The target is an NADPH-dependent FMN reductase-like domain-containing protein from Ligilactobacillus aviarius.

Target sequence: MPKIAVIYGSSRHNGTGDRVVNHFKKVASTIKDAEIKFLTVRDYDLPFFDDDVPLMVPDRQLTGNAQKWVEDVKDADGYLIITPEYNRSIPEVLKNGIDYLGYEIKGKPVKIVSYSINMAGGAKAATALVDMLHMLNAVALPTNTALSKAQEWLNADGSFNQDADGYKYNVETAQNAFQEIIYYANALKDSPYQK

Starting nanobody, numbered sequentially along the chain: QVKLQQSGGGLVQPGGSLRLSCAASESISNAYIVGWYRQAPGNQRELVATILSGGIIIYADSVKGRFTISRDNAKNTVYLQMNNLEPGDTAVYYCNLLLKESPAVAVLYWGQGTQVTVSS

Predicted complex (target, then binder):
Amino acid sequence: MPKIAVIYGSSRHNGTGDRVVNHFKKVASTIKDAEIKFLTVRDYDLPFFDDDVPLMVPDRQLTGNAQKWVEDVKDADGYLIITPEYNRSIPEVLKNGIDYLGYEIKGKPVKIVSYSINMAGGAKAATALVDMLHMLNAVALPTNTALSKAQEWLNADGSFNQDADGYKYNVETAQNAFQEIIYYANALKDSPYQK
Amino acid sequence: QVKLQQSGGGLVQPGGSLRLSCAASESISNAYIVGWYRQAPGNQRELVATILSGGIIIYADSVKGRFTISRDNAKNTVYLQMNNLEPGDTAVYYCNLLLKESPAVAVLYWGQGTQVTVSS
Repeated sequence: MPKIAVIYGSSRHNGTGDRVVNHFKKVASTIKDAEIKFLTVRDYDLPFFDDDVPLMVPDRQLTGNAQKWVEDVKDADGYLIITPEYNRSIPEVLKNGIDYLGYEIKGKPVKIVSYSINMAGGAKAATALVDMLHMLNAVALPTNTALSKAQEWLNADGSFNQDADGYKYNVETAQNAFQEIIYYANALKDSPYQK
Repeated sequence: QVKLQQSGGGLVQPGGSLRLSCAASESISNAYIVGWYRQAPGNQRELVATILSGGIIIYADSVKGRFTISRDNAKNTVYLQMNNLEPGDTAVYYCNLLLKESPAVAVLYWGQGTQVTVSS
């Protein structure tokens, strides 16, 4: 069974992102084909990255919360990153978490799920994240999922508001995102590209 | 790493009762969600019962009034009491829990599955 890490990159509490993550937690409870864990970047309390040692050096030394973060990320076969859009990019807290990474995600698949309170669904943040993932030699999956106006069709506990128009378009969206990342995590785990 | 060990399944006649157990190797006091799911051959896995954060309990409509989910944090065990069993309850039953291991980390654990067969 592949190990999937769901990385939640919002810096805000009690916002739309918490609804999205609660929804993904509910959907994950129905998935037996993977080991699933949820990593909330803001709760690692990562200091701003300021390490002088190059990230790609195999012997780099991290301590405290940064070491825990990198170890938790490394211990996965694939990733599902849930992000809002802050000023046409990802949040600073998520970027800082990414800045701690070297080759831990190299050759591993990543599914991007962006969200917003508007129709754009965080698409610019998702596009910016693809470039960052390529720098780390990760396999960004060919499609991103954008959750438009997620606060309208998700309740605070992550259940659907079935009266909202967005519900009909998103009934299977989280399940499909999990199925896609599980497929690619299995495929690349079994047949890694070794160059 | 937490392990979930299931027990208590088997073969019963219609109208009979079984109690499924799911024992965790570590404390479950910090579990966000505990649940029971079932899968019959050729079907998708379906929710049977879950205890959500805050103690809210949800049952599938097909088992309401017949099944009871409970947890015993002192024994690190989740239970499913199944009464008035029907042939349609025949399935492999899986327990799970979403355990908060730290402020930043929650991990989903699954039991190995327990066969329940209700003979007609």

All structures and changes in binding described here are computed predictions, not measurements.

## Variant 1: positions 52 and 108

Leu52→Trp/Leu108→Ala ranks far worse than the starting design, which remains the template. In the template, CDR2 Leu52 only grazes target Lys26, while CDR3 Leu108 rests on target Ser29 and pairs its backbone with target Ile36. The variant has no reliably predicted pose. Added bulk at 52 or lost packing at 108 could each be responsible.

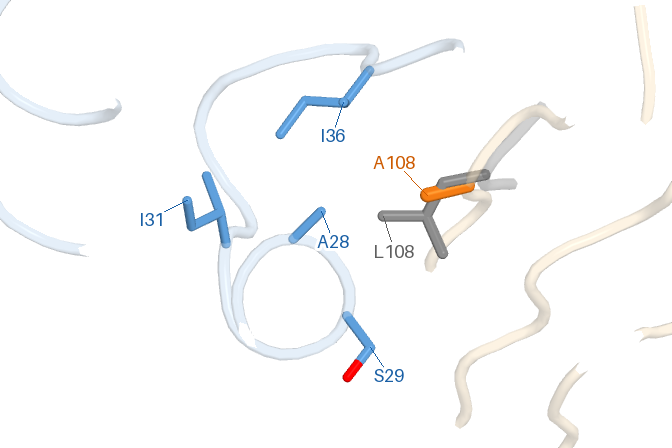
Leu108→Ala beside target Ala28, Ser29, Ile31 and Ile36, with the old side chain gray, the new one orange and target residues blue. Throughout, dashed lines are the polar contacts of just the one model drawn; only those that persist from model to model count as bonds in the text.

## Variant 2: positions 105 and 106

Val105→His/Ala106→Tyr also ranks far worse. Both positions lie in the stretch of CDR3 that runs along a target strand, where Val105 packs against Leu39 and Ala106 forms a backbone hydrogen bond with Phe38. Two larger side chains may disturb this pairing, but the model finds no convincing placement from which to judge.

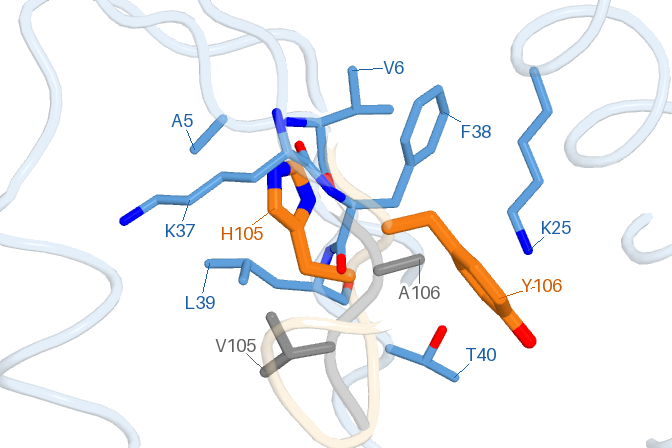
Val105→His/Ala106→Tyr laid onto the template's pose, near target Lys25, Lys37, Phe38 and Leu39.

## Variant 3: position 58

Ile58→Asp ranks better and becomes the template. Neither side chain at this CDR2 position makes a steady contact with the target, and the only change elsewhere is that framework Arg45 stops packing against target Thr30. The contacts do not explain the gain.

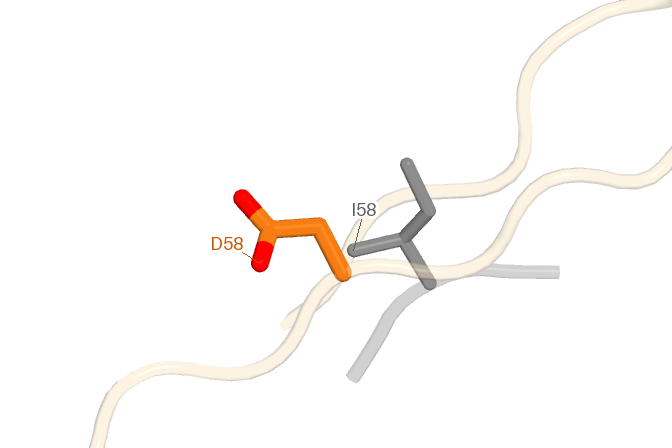
Ile58→Asp, with no target residue close enough to be drawn.

## Variant 4: position 104

With Ala104→Arg, the design ranks far worse. CDR3 Ala104 hydrogen-bonds through its backbone to target Thr40 and sits against target Asp43 and Tyr44. The arginine variant cannot be placed with confidence, so a poor fit of the long side chain is only an inference.

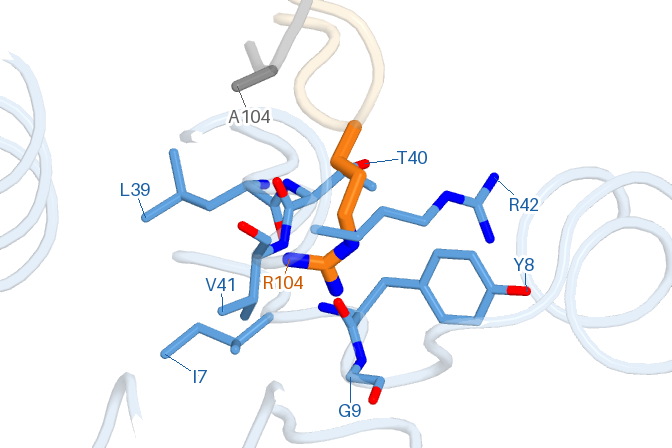
Ala104→Arg laid onto the template's pose, near target Leu39, Thr40, Val41 and Arg42.

## Variant 5: positions 106 and 108

Ala106→Tyr/Leu108→Ser ranks worse. Both CDR3 backbone bonds survive, to target Phe38 and Ile36, and the tyrosine adds packing against target Lys25 and Phe38. The serine still touches Ile36 but loses leucine's contact with target Ser29. Elsewhere, nanobody Tyr32 gains contacts with target Asn22 and Lys25, and nanobody Asn96 trades its hydrogen bond to the Ser29 backbone for packing. The losses around Ser29 may outweigh the additions, though neither mutation is tested alone.

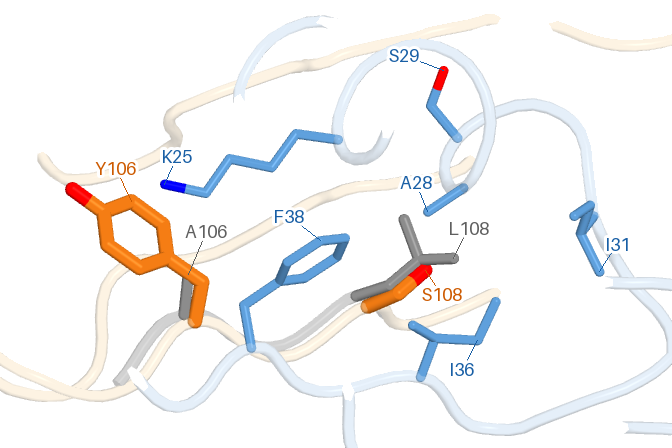
Ala106→Tyr/Leu108→Ser beside target Lys25, Ser29, Ile36 and Phe38.

## Variant 6: position 108

Leu108→Ile ranks about level with the template, which keeps leucine. Isoleucine preserves the backbone bond and packing with target Ile36, and leans on target Ala28 in place of Ser29. Either branched hydrophobic side chain seems able to fill this spot between helix and strand.

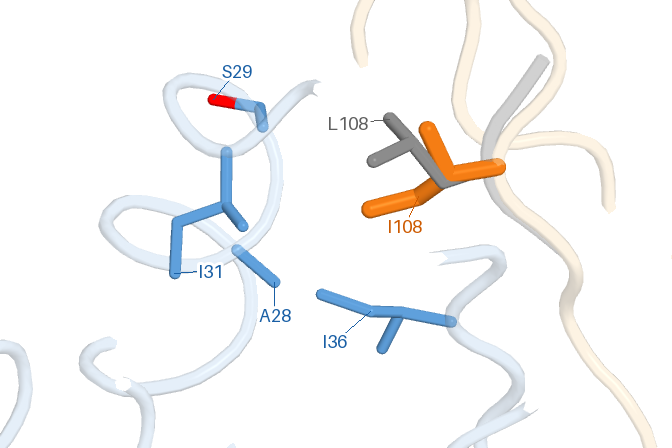
Leu108→Ile among target Ala28, Ser29, Ile31 and Ile36.

## Variant 7: position 96

The Asn96→Phe variant ranks worse. Asparagine at this CDR3 position hydrogen-bonds to the backbone of target Ser29, whereas phenylalanine can only pack against that residue. Framework Tyr37 loses its own hydrogen bond to Ser29 too. Nanobody Leu108 gains contact with target Ala28, and Arg45 moves away from the like charge of target Lys32, but these apparently do not make up for the lost polar contacts.

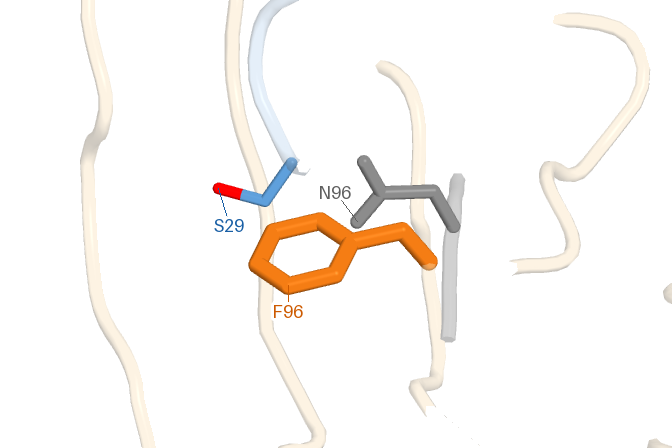
Asn96→Phe next to target Ser29.

## Variant 8: position 104

Ala104→Met ranks far worse. Methionine keeps alanine's backbone bond to target Thr40 and its packing against Asp43 and Tyr44, so the contacts alone give no reason. Because a neutral long side chain fares as poorly as arginine, size is a more likely cause than charge.

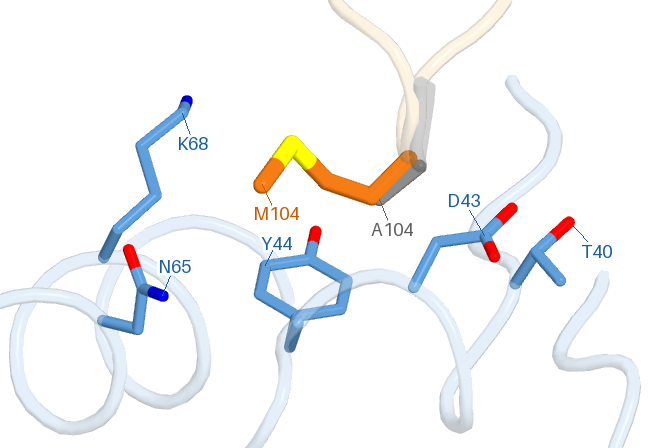
Ala104→Met near target Thr40, Asp43, Tyr44 and Lys68.

## Variant 9: positions 32 and 56

Tyr32→Asp/Ile56→Arg ranks better, and both mutations enter the template. Previously, CDR1 Tyr32 only brushed target Lys25, and CDR2 Ile56 scarcely reached Asp157 in a target loop. Now Asp32 forms a salt bridge with Lys25, while Arg56 forms one with Asp157 and hydrogen-bonds to target Ser159. Nanobody Asp58, inherited from variant 3, also pairs with target Lys26. Matching opposite charges plausibly explains the gain, although the share of each mutation is unknown.

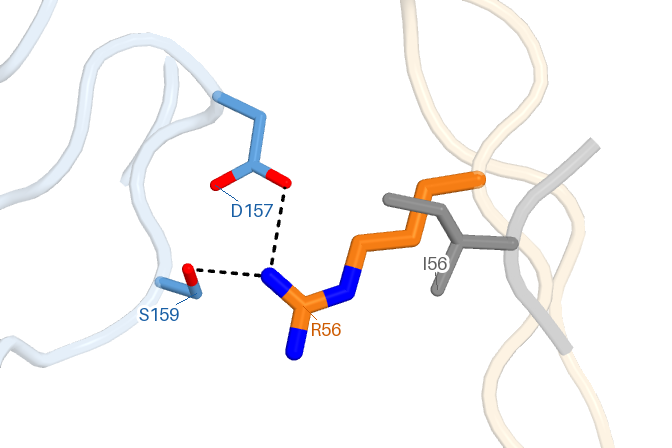
Ile56→Arg beside target Asp157 and Ser159.

## Variant 10: position 53

Ser53→Tyr leaves the ranking essentially unchanged and is not kept. CDR2 Ser53 makes only glancing contact with target Asp157, and tyrosine adds an equally faint one with target Asn22. The position appears peripheral enough to accept a ring without profiting from it.

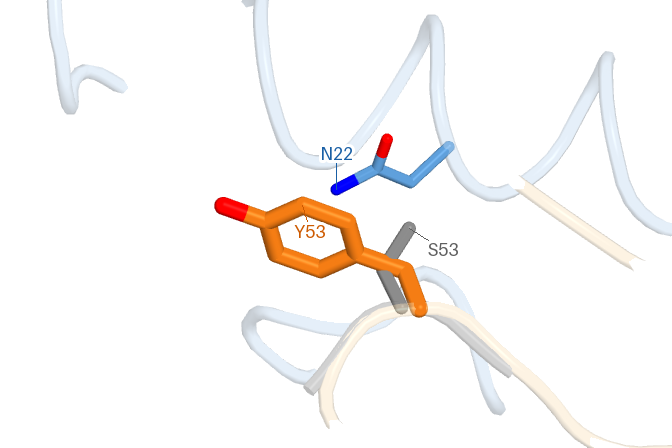
Ser53→Tyr near target Asn22.

## Variant 11: position 104

On the updated template, Ala104→Arg again ranks far worse. This time there is a pose, in which the backbone bond to target Thr40 and the packing against Asp43 and Tyr44 persist, but the arginine lies close to the positive charge of target Lys68. Repulsion may add to the penalty. It cannot account for methionine, so a preference for a small residue remains the simplest reading.

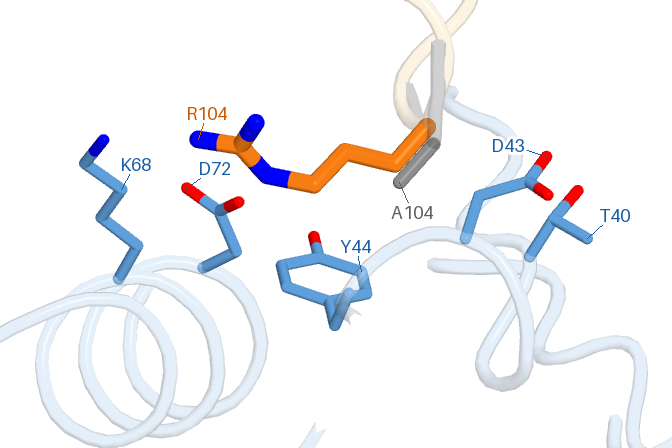
Ala104→Arg among target Thr40, Asp43, Tyr44, Lys68 and Asp72.

## Variant 12: position 33

Ile33→Leu ranks much the same as the template, so isoleucine stays. In CDR1, Ile33 lies against target Lys25 and Lys26, while leucine shifts along the helix to Lys26 and Ser29. One patch of packing seems to substitute for the other.

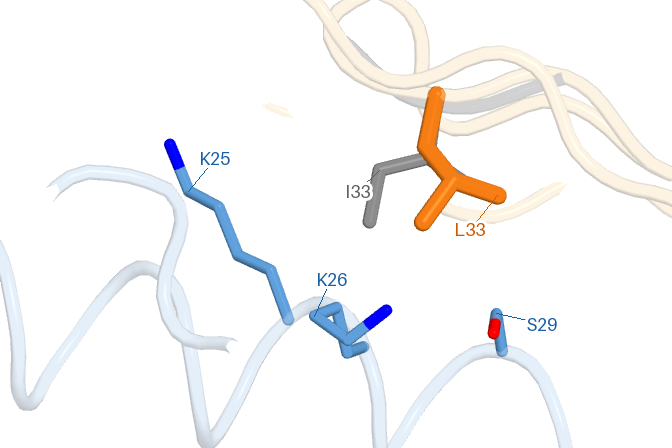
Ile33→Leu beside target Lys25, Lys26 and Ser29.

## Variant 13: positions 98 and 103

Leu98→His/Pro103→Glu, both in CDR3, ranks worse. Histidine retains leucine's packing against target Lys25 and Phe38 and adds hydrogen bonds to Ser29 and the Lys25 backbone, while framework Tyr37 loses its bond to Ser29. Glutamate, like proline, only skims target Asp43. Burying a polar ring may cost more than its bonds return, or losing proline may loosen the loop. The variant does not separate these possibilities.

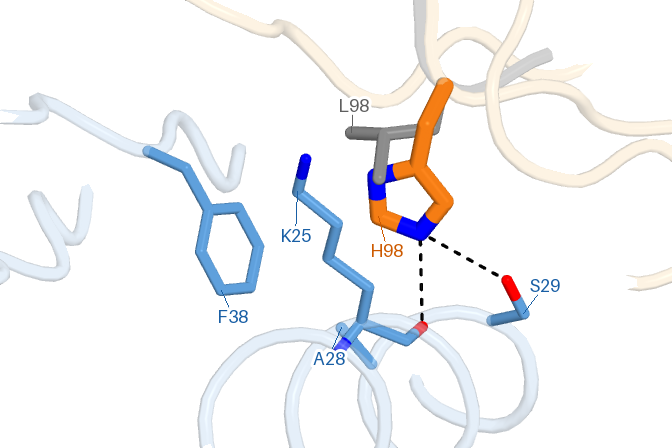
Leu98→His beside target Lys25, Ala28, Ser29 and Phe38.

## Variant 14: positions 33 and 101

Ile33→Val/Glu101→Arg ranks better and is carried forward. The smaller valine keeps contact with target Lys25 and gives up Lys26, while CDR3 position 101 has no steady target contact before or after.

The larger changes are in the nanobody framework. Arg45 exchanges packing on target Lys32 for a salt bridge with target Asp33, Leu47 settles against target Ser29 and Thr30, and Tyr37 lets go of Ser29. This rearrangement may underlie the gain, but neither mutation can be credited alone.

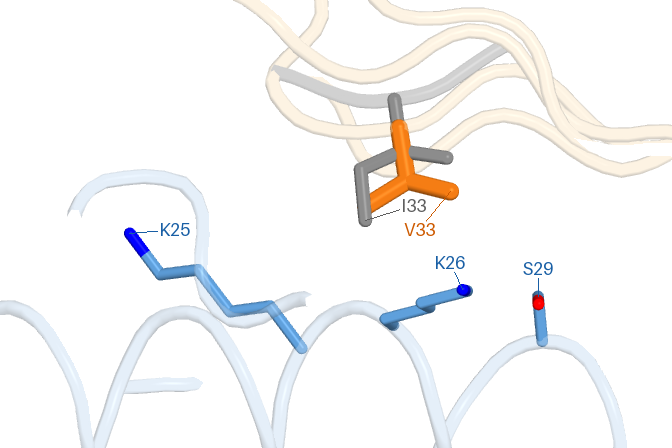
Ile33→Val beside target Lys25, Lys26 and Ser29.

## Variant 15: position 56

Arg56→His ranks far worse. In the current template, Arg56 packs against target Asp157 and Ser159, whereas the shorter, mostly neutral histidine hardly reaches Asp157. The framework also shifts back: Tyr37 regains Ser29, Arg45 loses its salt bridge with target Asp33, and Leu47 leaves the helix. Arginine's reach and charge probably help hold the whole nanobody in position.

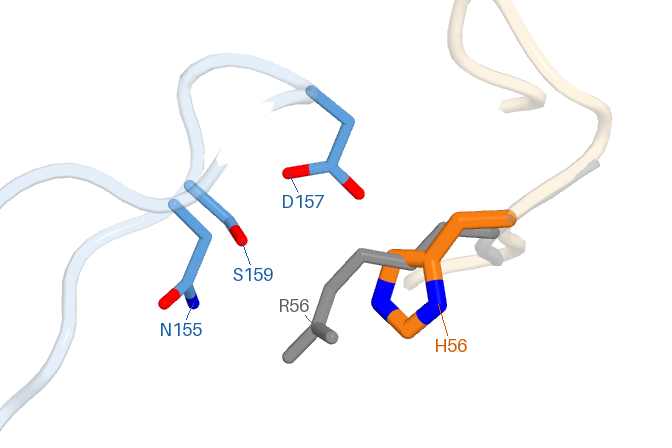
Arg56→His near target Asn155, Asp157 and Ser159.

## Variant 16: position 32

Asp32→Glu makes no real difference to the ranking, and aspartate is retained. Both acids pack against target Lys25 and form a salt bridge with it. The flexible lysine can presumably accommodate either length.

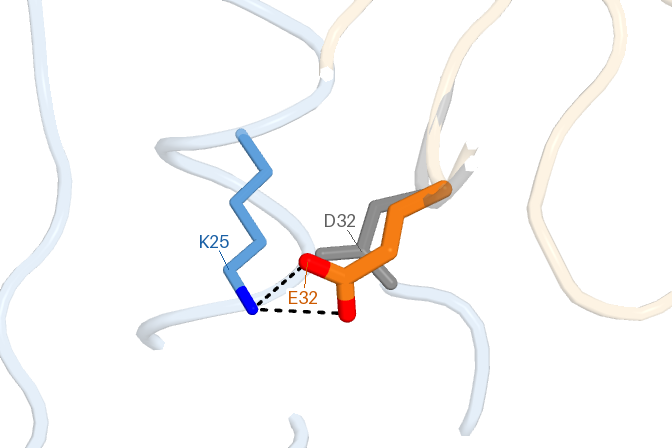
Asp32→Glu next to target Lys25.

## Variant 17: position 52

Leu52→Phe ranks far worse. Leucine by now touches both target Lys26 and Asp157, spanning helix and loop, but phenylalanine keeps only Lys26. As in variant 15, framework Arg45 and Leu47 lose their target contacts and Tyr37 returns to Ser29. The ring seems to fit this gap poorly, which is consistent with the result for tryptophan in variant 1.

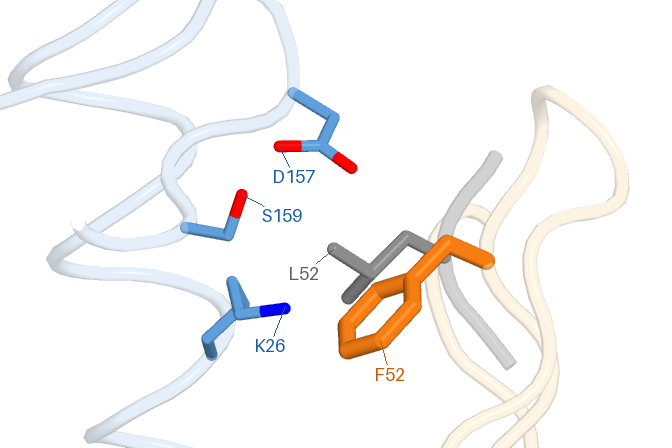
Leu52→Phe near target Lys26, Asp157 and Ser159.

## Variant 18: positions 32 and 52

Asp32→Thr/Leu52→Asn ranks far worse. Neither new residue holds a steady contact, so the salt bridge to target Lys25 and the packing against Lys26 and Asp157 disappear together. Nanobody Val33 also leaves Lys25, and Arg45 loses target Asp33, with only some new packing by Tyr37, Arg45 and Val107 in return. Removing the charge at 32, the hydrophobic side chain at 52, or both could explain the drop.

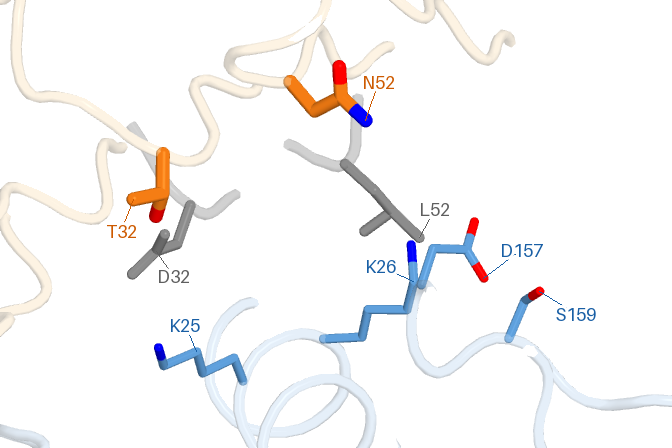
Asp32→Thr/Leu52→Asn near target Lys25, Lys26, Asp157 and Ser159.

## The overall result

The best design is variant 14, which carries Tyr32→Asp/Ile33→Val/Ile56→Arg/Ile58→Asp/Glu101→Arg. It ranks far better than the start, and its interface is predicted with confidence.

Final sequence: QVKLQQSGGGLVQPGGSLRLSCAASESISNADVVGWYRQAPGNQRELVATILSGGRIDYADSVKGRFTISRDNAKNTVYLQMNNLEPGDTAVYYCNLLLKRSPAVAVLYWGQGTQVTVSS

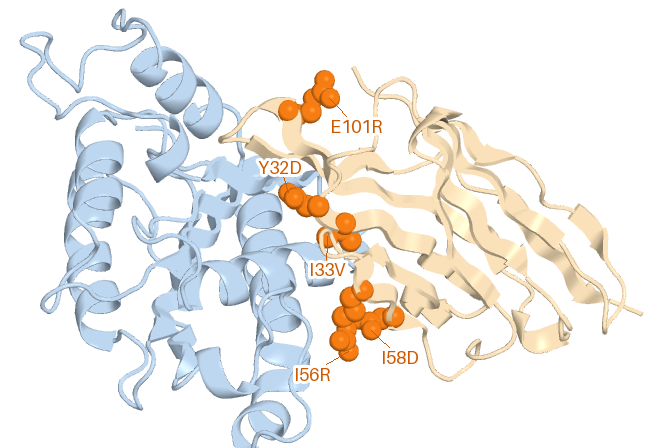
The final complex, with the target pale blue, the nanobody pale orange and side chains that differ from the start shown as orange spheres.

## What this target wants

The predictions favor a CDR3 that runs along the target's strand, with backbone bonds from nanobody positions 104, 106 and 108 to target Thr40, Phe38 and Ile36. Position 104 does best as alanine, and 108 accepts leucine or isoleucine. Val105 on target Leu39 and Leu98 on target Lys25 and Phe38 are worth keeping, although they were changed only in pairs.

Along the target helix, the predictions favor complementary charge: aspartate or glutamate at nanobody position 32 for Lys25, and Asp58 opposite Lys26. Position 33 takes an aliphatic side chain, and Asn96 supplies a hydrogen bond to the backbone of target Ser29. Toward the target loop at Asp157 and Ser159, the preferred nanobody residues are leucine at 52 and arginine at 56. The framework completes the modelled interface, with Arg45 paired to target Asp33 and with Tyr37, Leu47, Tyr94 and Trp110 covering target Ser29, Thr30 and Lys32.

The predictions argue against long side chains at nanobody position 104, aromatic rings at 52 or 96, and histidine at 56. More tentatively, since the evidence comes from paired mutations, they disfavor tyrosine at 106, small residues at 108, and losing the acid at 32 or the hydrophobic side chain at 52.